Designing a minibinder against a DUF3253 protein

The target is a DUF3253 domain-containing protein from Bdelloidea.

Target sequence: MADNIAHLNELIMSMAKKRGLDKTFCPSEIARQLSSKEDEWRSLMEPVRLAATKLIDKGQLVCKQNGEIVDIRTVKGPIRLQITSN

Starting binder: HPTPAEEREQQRELRRLAAAHGREVAPVMRDALARGVTDPAEQGRIAREAVREGIRRVRADPVVRRIRDPEDRQDFINQVEDILWSVVDETLAQ

Every structure and change in binding described here is a computer prediction, and none has been measured at the bench.

What do the binder mutations E7R and N78Y do together? Glu7 grazes target Gly67, while Asn78, on the binder's fourth helix, rests against target Arg32.

Prediction: Binding is stronger, and this design becomes the incumbent. Tyr78 lies against target Glu29 and Arg32, and Arg7 brushes target Asp22, although the salt bridges to target Asp39 disappear. The ring's broader coverage may help, but either mutation could be responsible.

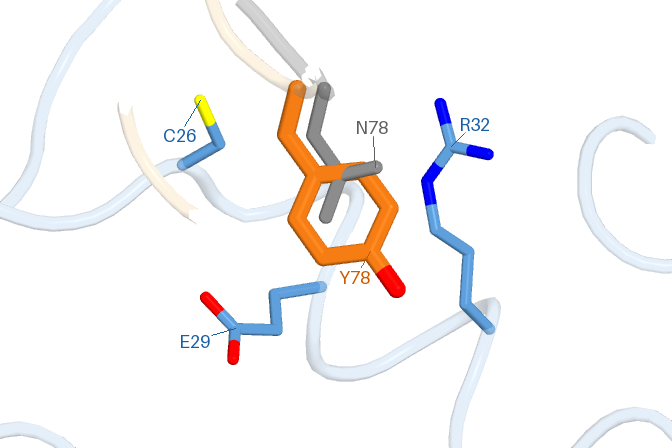
N78Y is shown with the old side chain gray, the new one orange, and target Cys26, Glu29 and Arg32 blue. Throughout, dashed lines are the polar contacts of just the one model drawn; only those that persist from model to model count as bonds in the text.

How about D82N with D89S, both on helix 4? Asp82 touches target Cys26 and Pro78, hydrogen-bonds to Ser28 and forms a salt bridge with Arg32. Binder Asp89 pairs with target Arg42.

Prediction: Binding is far weaker, and no reliable complex emerges. Removing two acids that face arginines probably costs too much attraction.

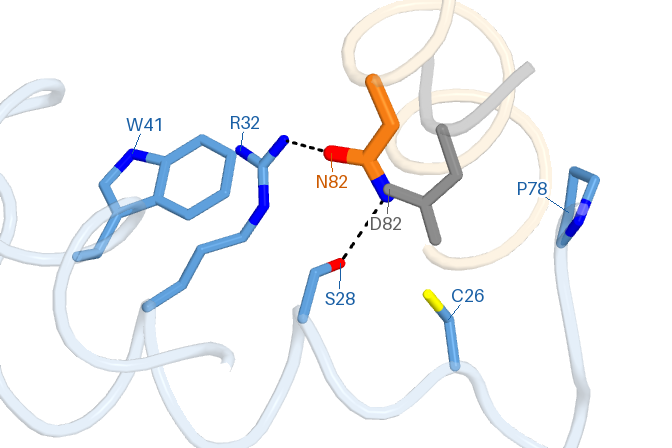
D82N is shown with target Cys26, Ser28, Arg32 and Pro78.

What follows from R48M and E71M? Arg48, on helix 2, leans on target Asp39, and Glu71, on helix 4, pairs with target Lys18.

Prediction: Binding is about the same, so the incumbent stays. Each methionine rests against the old residue's partner, suggesting that packing can stand in for charge here.

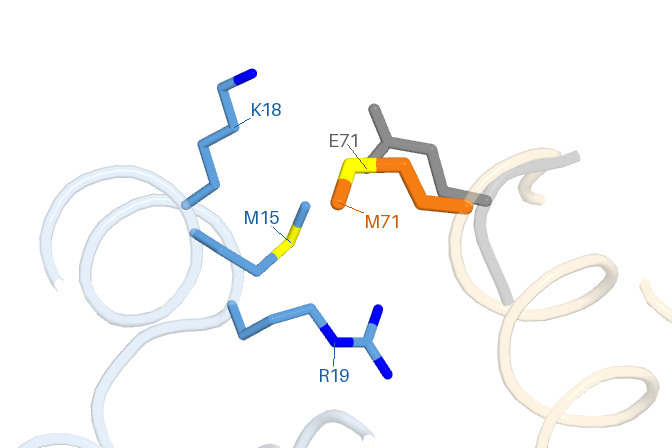
E71M appears beside target Met15, Lys18 and Arg19.

And H1Q with E81H? His1 has no lasting hold on the target, while Glu81, on helix 4, forms a salt bridge with target Arg32.

Prediction: This design binds far more weakly and cannot be placed with confidence. Histidine may be a poor neighbor for that arginine, though H1Q is not tested alone.

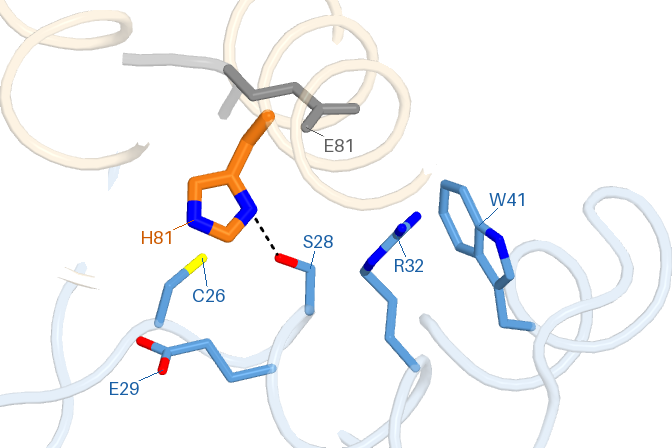
E81H is drawn near target Glu29, Arg32 and Trp41.

What if we combine D75V and Y78Q? Asp75, on helix 4, bridges target Arg19 and Arg80, close to the like-charged Glu29. Binder Tyr78 covers target Glu29 and Arg32.

Prediction: Binding is much weaker, with no trustworthy arrangement of the chains. Valine cannot pair with either arginine, a likely cost on top of any from losing the ring.

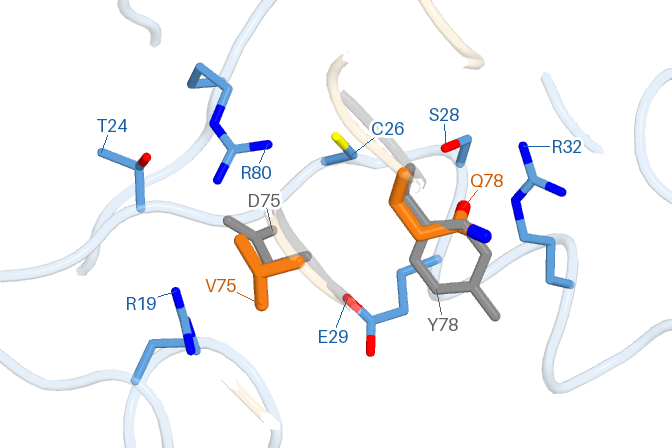
D75V and Y78Q are overlaid on the earlier pose, near target Arg19, Glu29, Arg32 and Arg80.

Where do P2A and S86F take us? Pro2, in a loop, makes no steady contact, and Ser86, on helix 4, touches target Pro78.

Prediction: Binding strengthens, and both mutations join the incumbent. Ala2 stays off the interface, while Phe86 spreads over target Gly77 and Pro78. This uncharged stretch of loop plausibly offers a good seat for a flat ring.

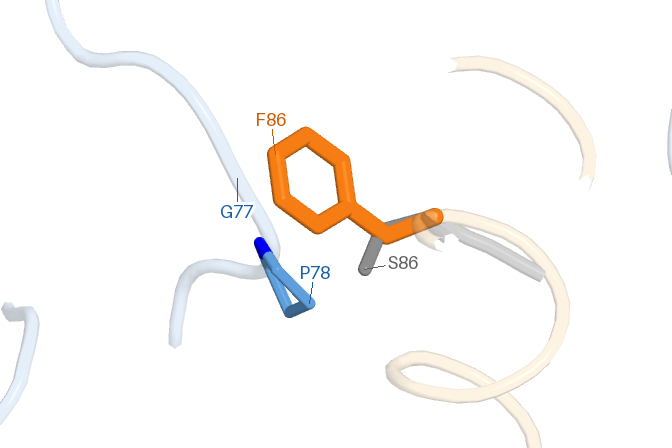
S86F is shown beside target Gly77 and Pro78.

What do you expect from R48E and F86L? Arg48 lies against target Asp39, and Phe86 against target Gly77 and Pro78.

Prediction: Far weaker binding follows, and the binder's placement is uncertain. Glu48 may repel the target's aspartate, and leucine may fit the loop less well than a ring. The two effects cannot be separated.

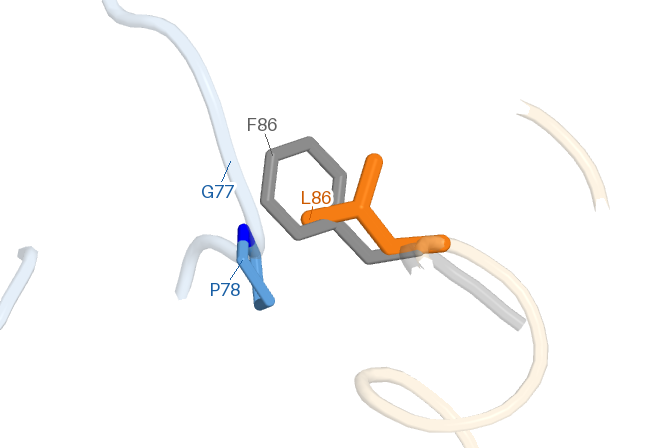
F86L appears with target Gly77 and Pro78.

How do E71Q and W85D fare? Glu71 touches and pairs with target Lys18, and Trp85, on helix 4, lies against target Trp41 and Arg42.

Prediction: They weaken binding. Gln71 shifts to target Arg19, which loses contacts with binder Asp72 and Asp75. Binder Asp85 and Glu81 both pair with target Arg42, though Glu81 also nears the target's like-charged Glu38. New salt bridges apparently do not repay the lost contacts, including tryptophan's broad packing.

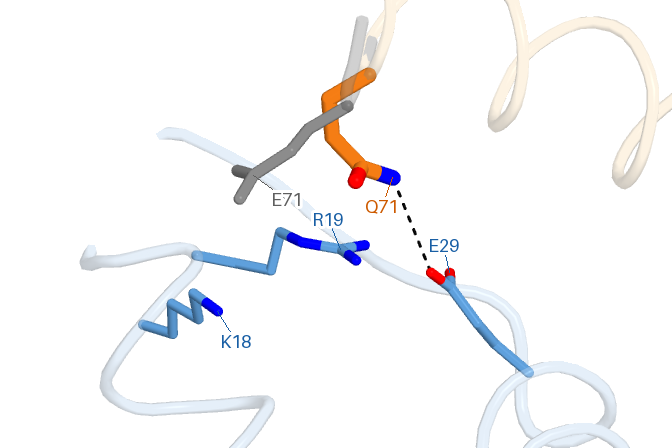
E71Q is drawn with target Lys18, Arg19 and Glu29.

What about E71V with Q79T? Glu71 pairs with target Lys18, and Gln79, further along helix 4, rests on target Arg80.

Prediction: Binding is weaker than the incumbent's. Val71 touches target Arg19, and Thr79 hydrogen-bonds to target Arg80. Both new side chains branch near the backbone, which may strain the helix.

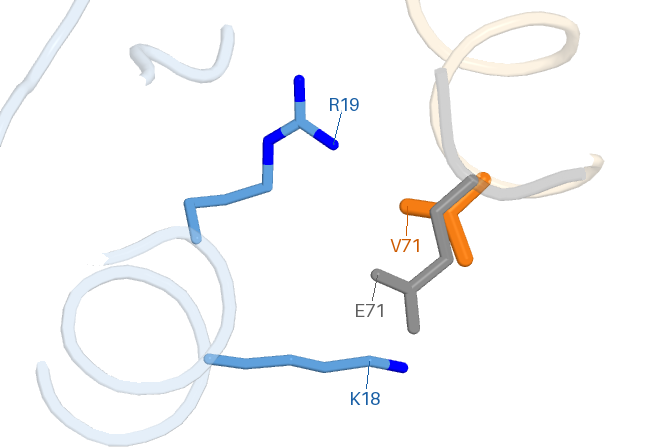
E71V is shown near target Lys18 and Arg19.

What happens with E71Y and E81K? These glutamates form salt bridges with target Lys18 and Arg32, respectively.

Prediction: Binding becomes far weaker, leaving no dependable structure to inspect. Lys81 would put a positive charge beside the target's arginine, a likely penalty, although the tyrosine may contribute.

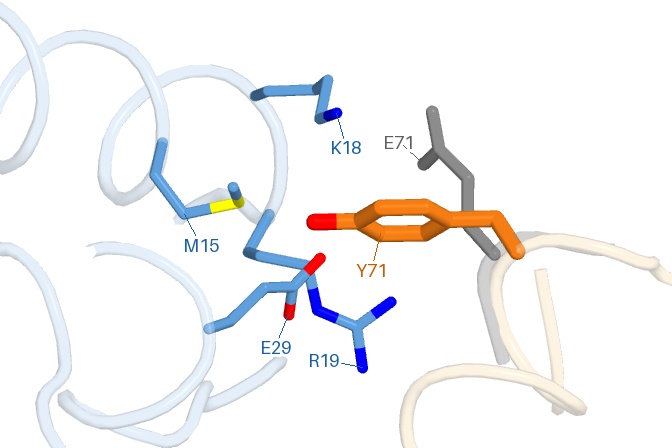
E71Y is overlaid on the earlier pose, near target Met15, Lys18, Arg19 and Glu29.

How would you judge V58A and R68K? Val58 sits in helix 2 and Arg68 in a loop, and neither consistently touches the target.

Prediction: Stronger binding makes this the new incumbent. Neither new residue engages the target. Elsewhere, binder Arg15 meets target Asn66 and binder Glu81 meets target Trp41, while binder Gln79 leaves target Arg80. The effect may be indirect, as the contacts do not clearly explain it.

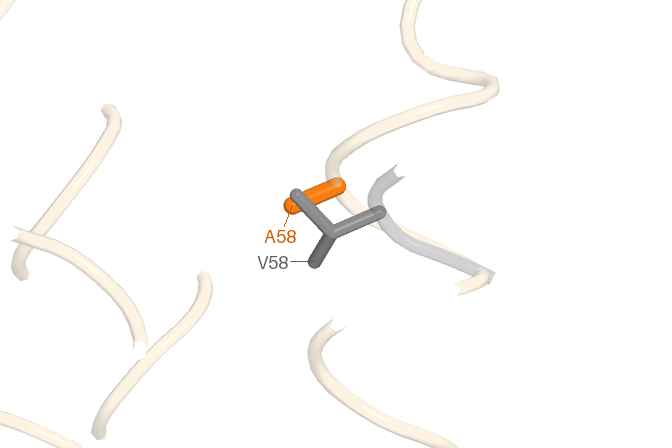
V58A is shown with no target residue near enough to draw.

What comes of E71G and D82L? Glu71 pairs with target Lys18, while Asp82 sits against target Cys26 and Pro78 and hydrogen-bonds to Ser28.

Prediction: The design binds much more weakly, without a settled position on the target. Leucine's side chain cannot make that hydrogen bond and glycine tends to loosen helices, so either could be at fault.

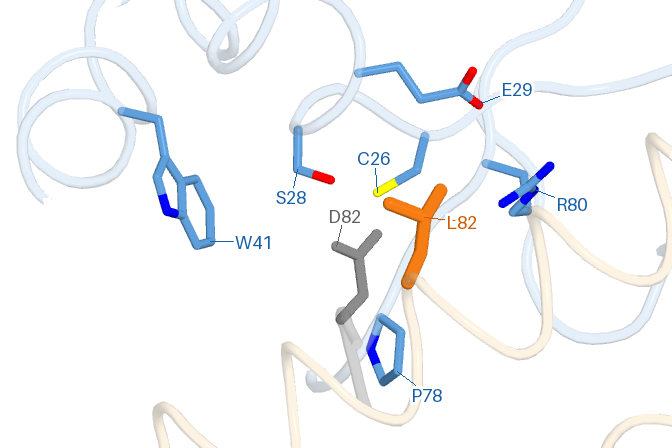
D82L appears among target Cys26, Ser28, Pro78 and Arg80.

And Y78H with F86W? Tyr78 rests on target Glu29 and Arg32, and Phe86 on target Gly77 and Pro78.

Prediction: Binding is essentially unchanged, and the incumbent remains. Both new rings keep those partners, and His78 adds a hydrogen bond to target Glu29. Each site seems to accept more than one kind of ring.

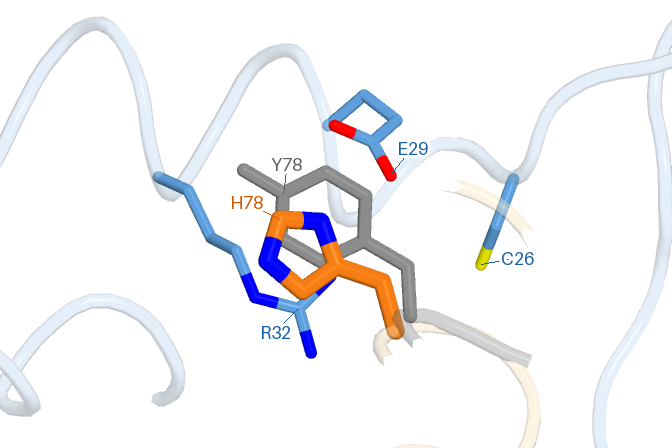
Y78H is drawn beside target Cys26, Glu29 and Arg32.

What do Y78F and E81S bring? Tyr78 covers target Glu29 and Arg32, while Glu81 touches target Trp41 and Arg32, forming a salt bridge with the latter.

Prediction: Binding holds about level, and neither mutation is kept. Phe78 preserves the packing, and Ser81 hydrogen-bonds to target Arg32. The tyrosine hydroxyl looks dispensable, and a small polar residue can apparently replace the acid.

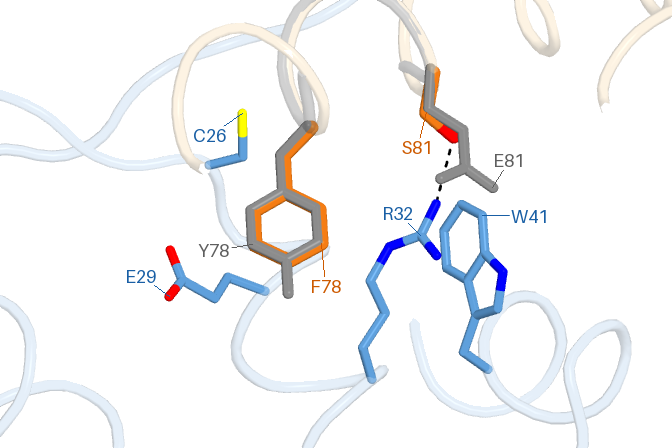
Y78F and E81S are shown with target Glu29, Arg32 and Trp41.

How does E71Q do alongside D89W? Glu71 pairs with target Lys18, and Asp89 with target Arg42.

Prediction: Binding comes out weaker. Gln71 still touches target Lys18, Trp89 only skims target Arg42, and binder Tyr78 gains contact with target Cys26. Losing both salt bridges probably outweighs that extra packing.

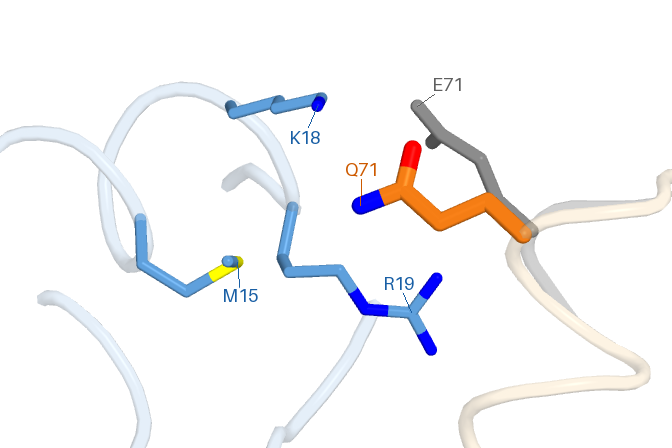
E71Q appears near target Met15, Lys18 and Arg19.

What should R48N and D72E do? Arg48 now forms a salt bridge with target Asp39, and Asp72, on helix 4, bridges target Arg19 and Lys23.

Prediction: The pair weakens binding. Neither new residue keeps a steady contact, binder Asp75 loses target Arg19, and binder Asp82 loses target Cys26. Since glutamate preserves the charge, length may matter at position 72, though the shorter Asn48 could also explain the loss.

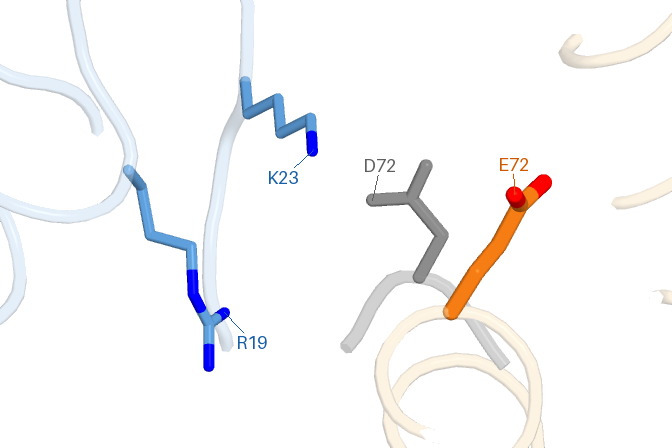
D72E is drawn with target Arg19 and Lys23.

What of R52K with D75T? Arg52, on helix 2, has no stable partner on the target, while Asp75 bridges target Arg19 and Arg80.

Prediction: Binding is far weaker, and no credible complex forms. With R52K a conservative swap, the missing aspartate is the likelier cause.

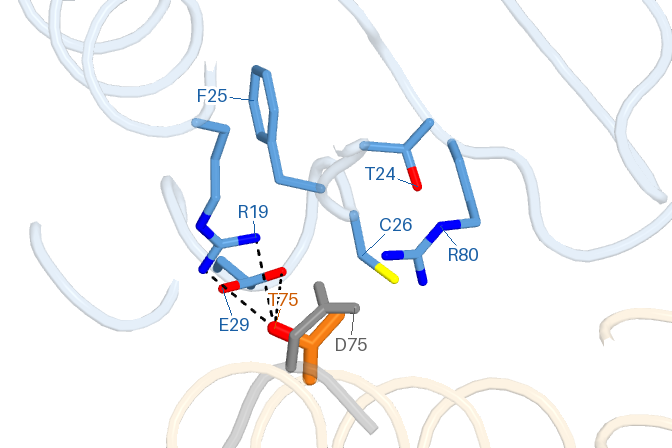
D75T is shown among target Arg19, Glu29 and Arg80.

The best design overall carries P2A, E7R, V58A, R68K, N78Y and S86F, and its predicted binding is far stronger than the starting binder's, with a confidently modelled interface.

Final binder: HATPAERREQQRELRRLAAAHGREVAPVMRDALARGVTDPAEQGRIAREAVREGIRRARADPVVRRIKDPEDRQDFIYQVEDILWFVVDETLAQ

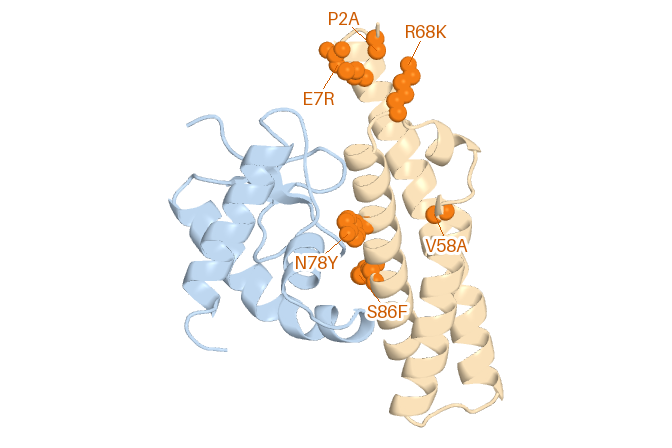
The final complex shows the target in pale blue, the binder in pale orange and the mutated side chains as orange spheres.

So what does this target want? The predictions favor a binder whose fourth helix presents acids to the target's lysines and arginines: Asp72 to Arg19 and Lys23, Asp75 to Arg19 and Arg80, and Asp89 to Arg42, with binder Asp82 hydrogen-bonding to target Ser28. They also favor rings among those acids: tyrosine, phenylalanine or histidine at 78 over target Glu29 and Arg32, tryptophan at 85 against target Trp41 and Arg42, and phenylalanine or tryptophan at 86 over target Gly77 and Pro78.

Binder position 81 appears to accept glutamate or serine, 71 glutamate or methionine, and 48 arginine or methionine. The predictions argue against removing the aspartate at 75 or 82, placing lysine or histidine at 81, or facing target Asp39 with an acid. Because every mutation is tested with a partner, each of these single-position preferences remains an inference.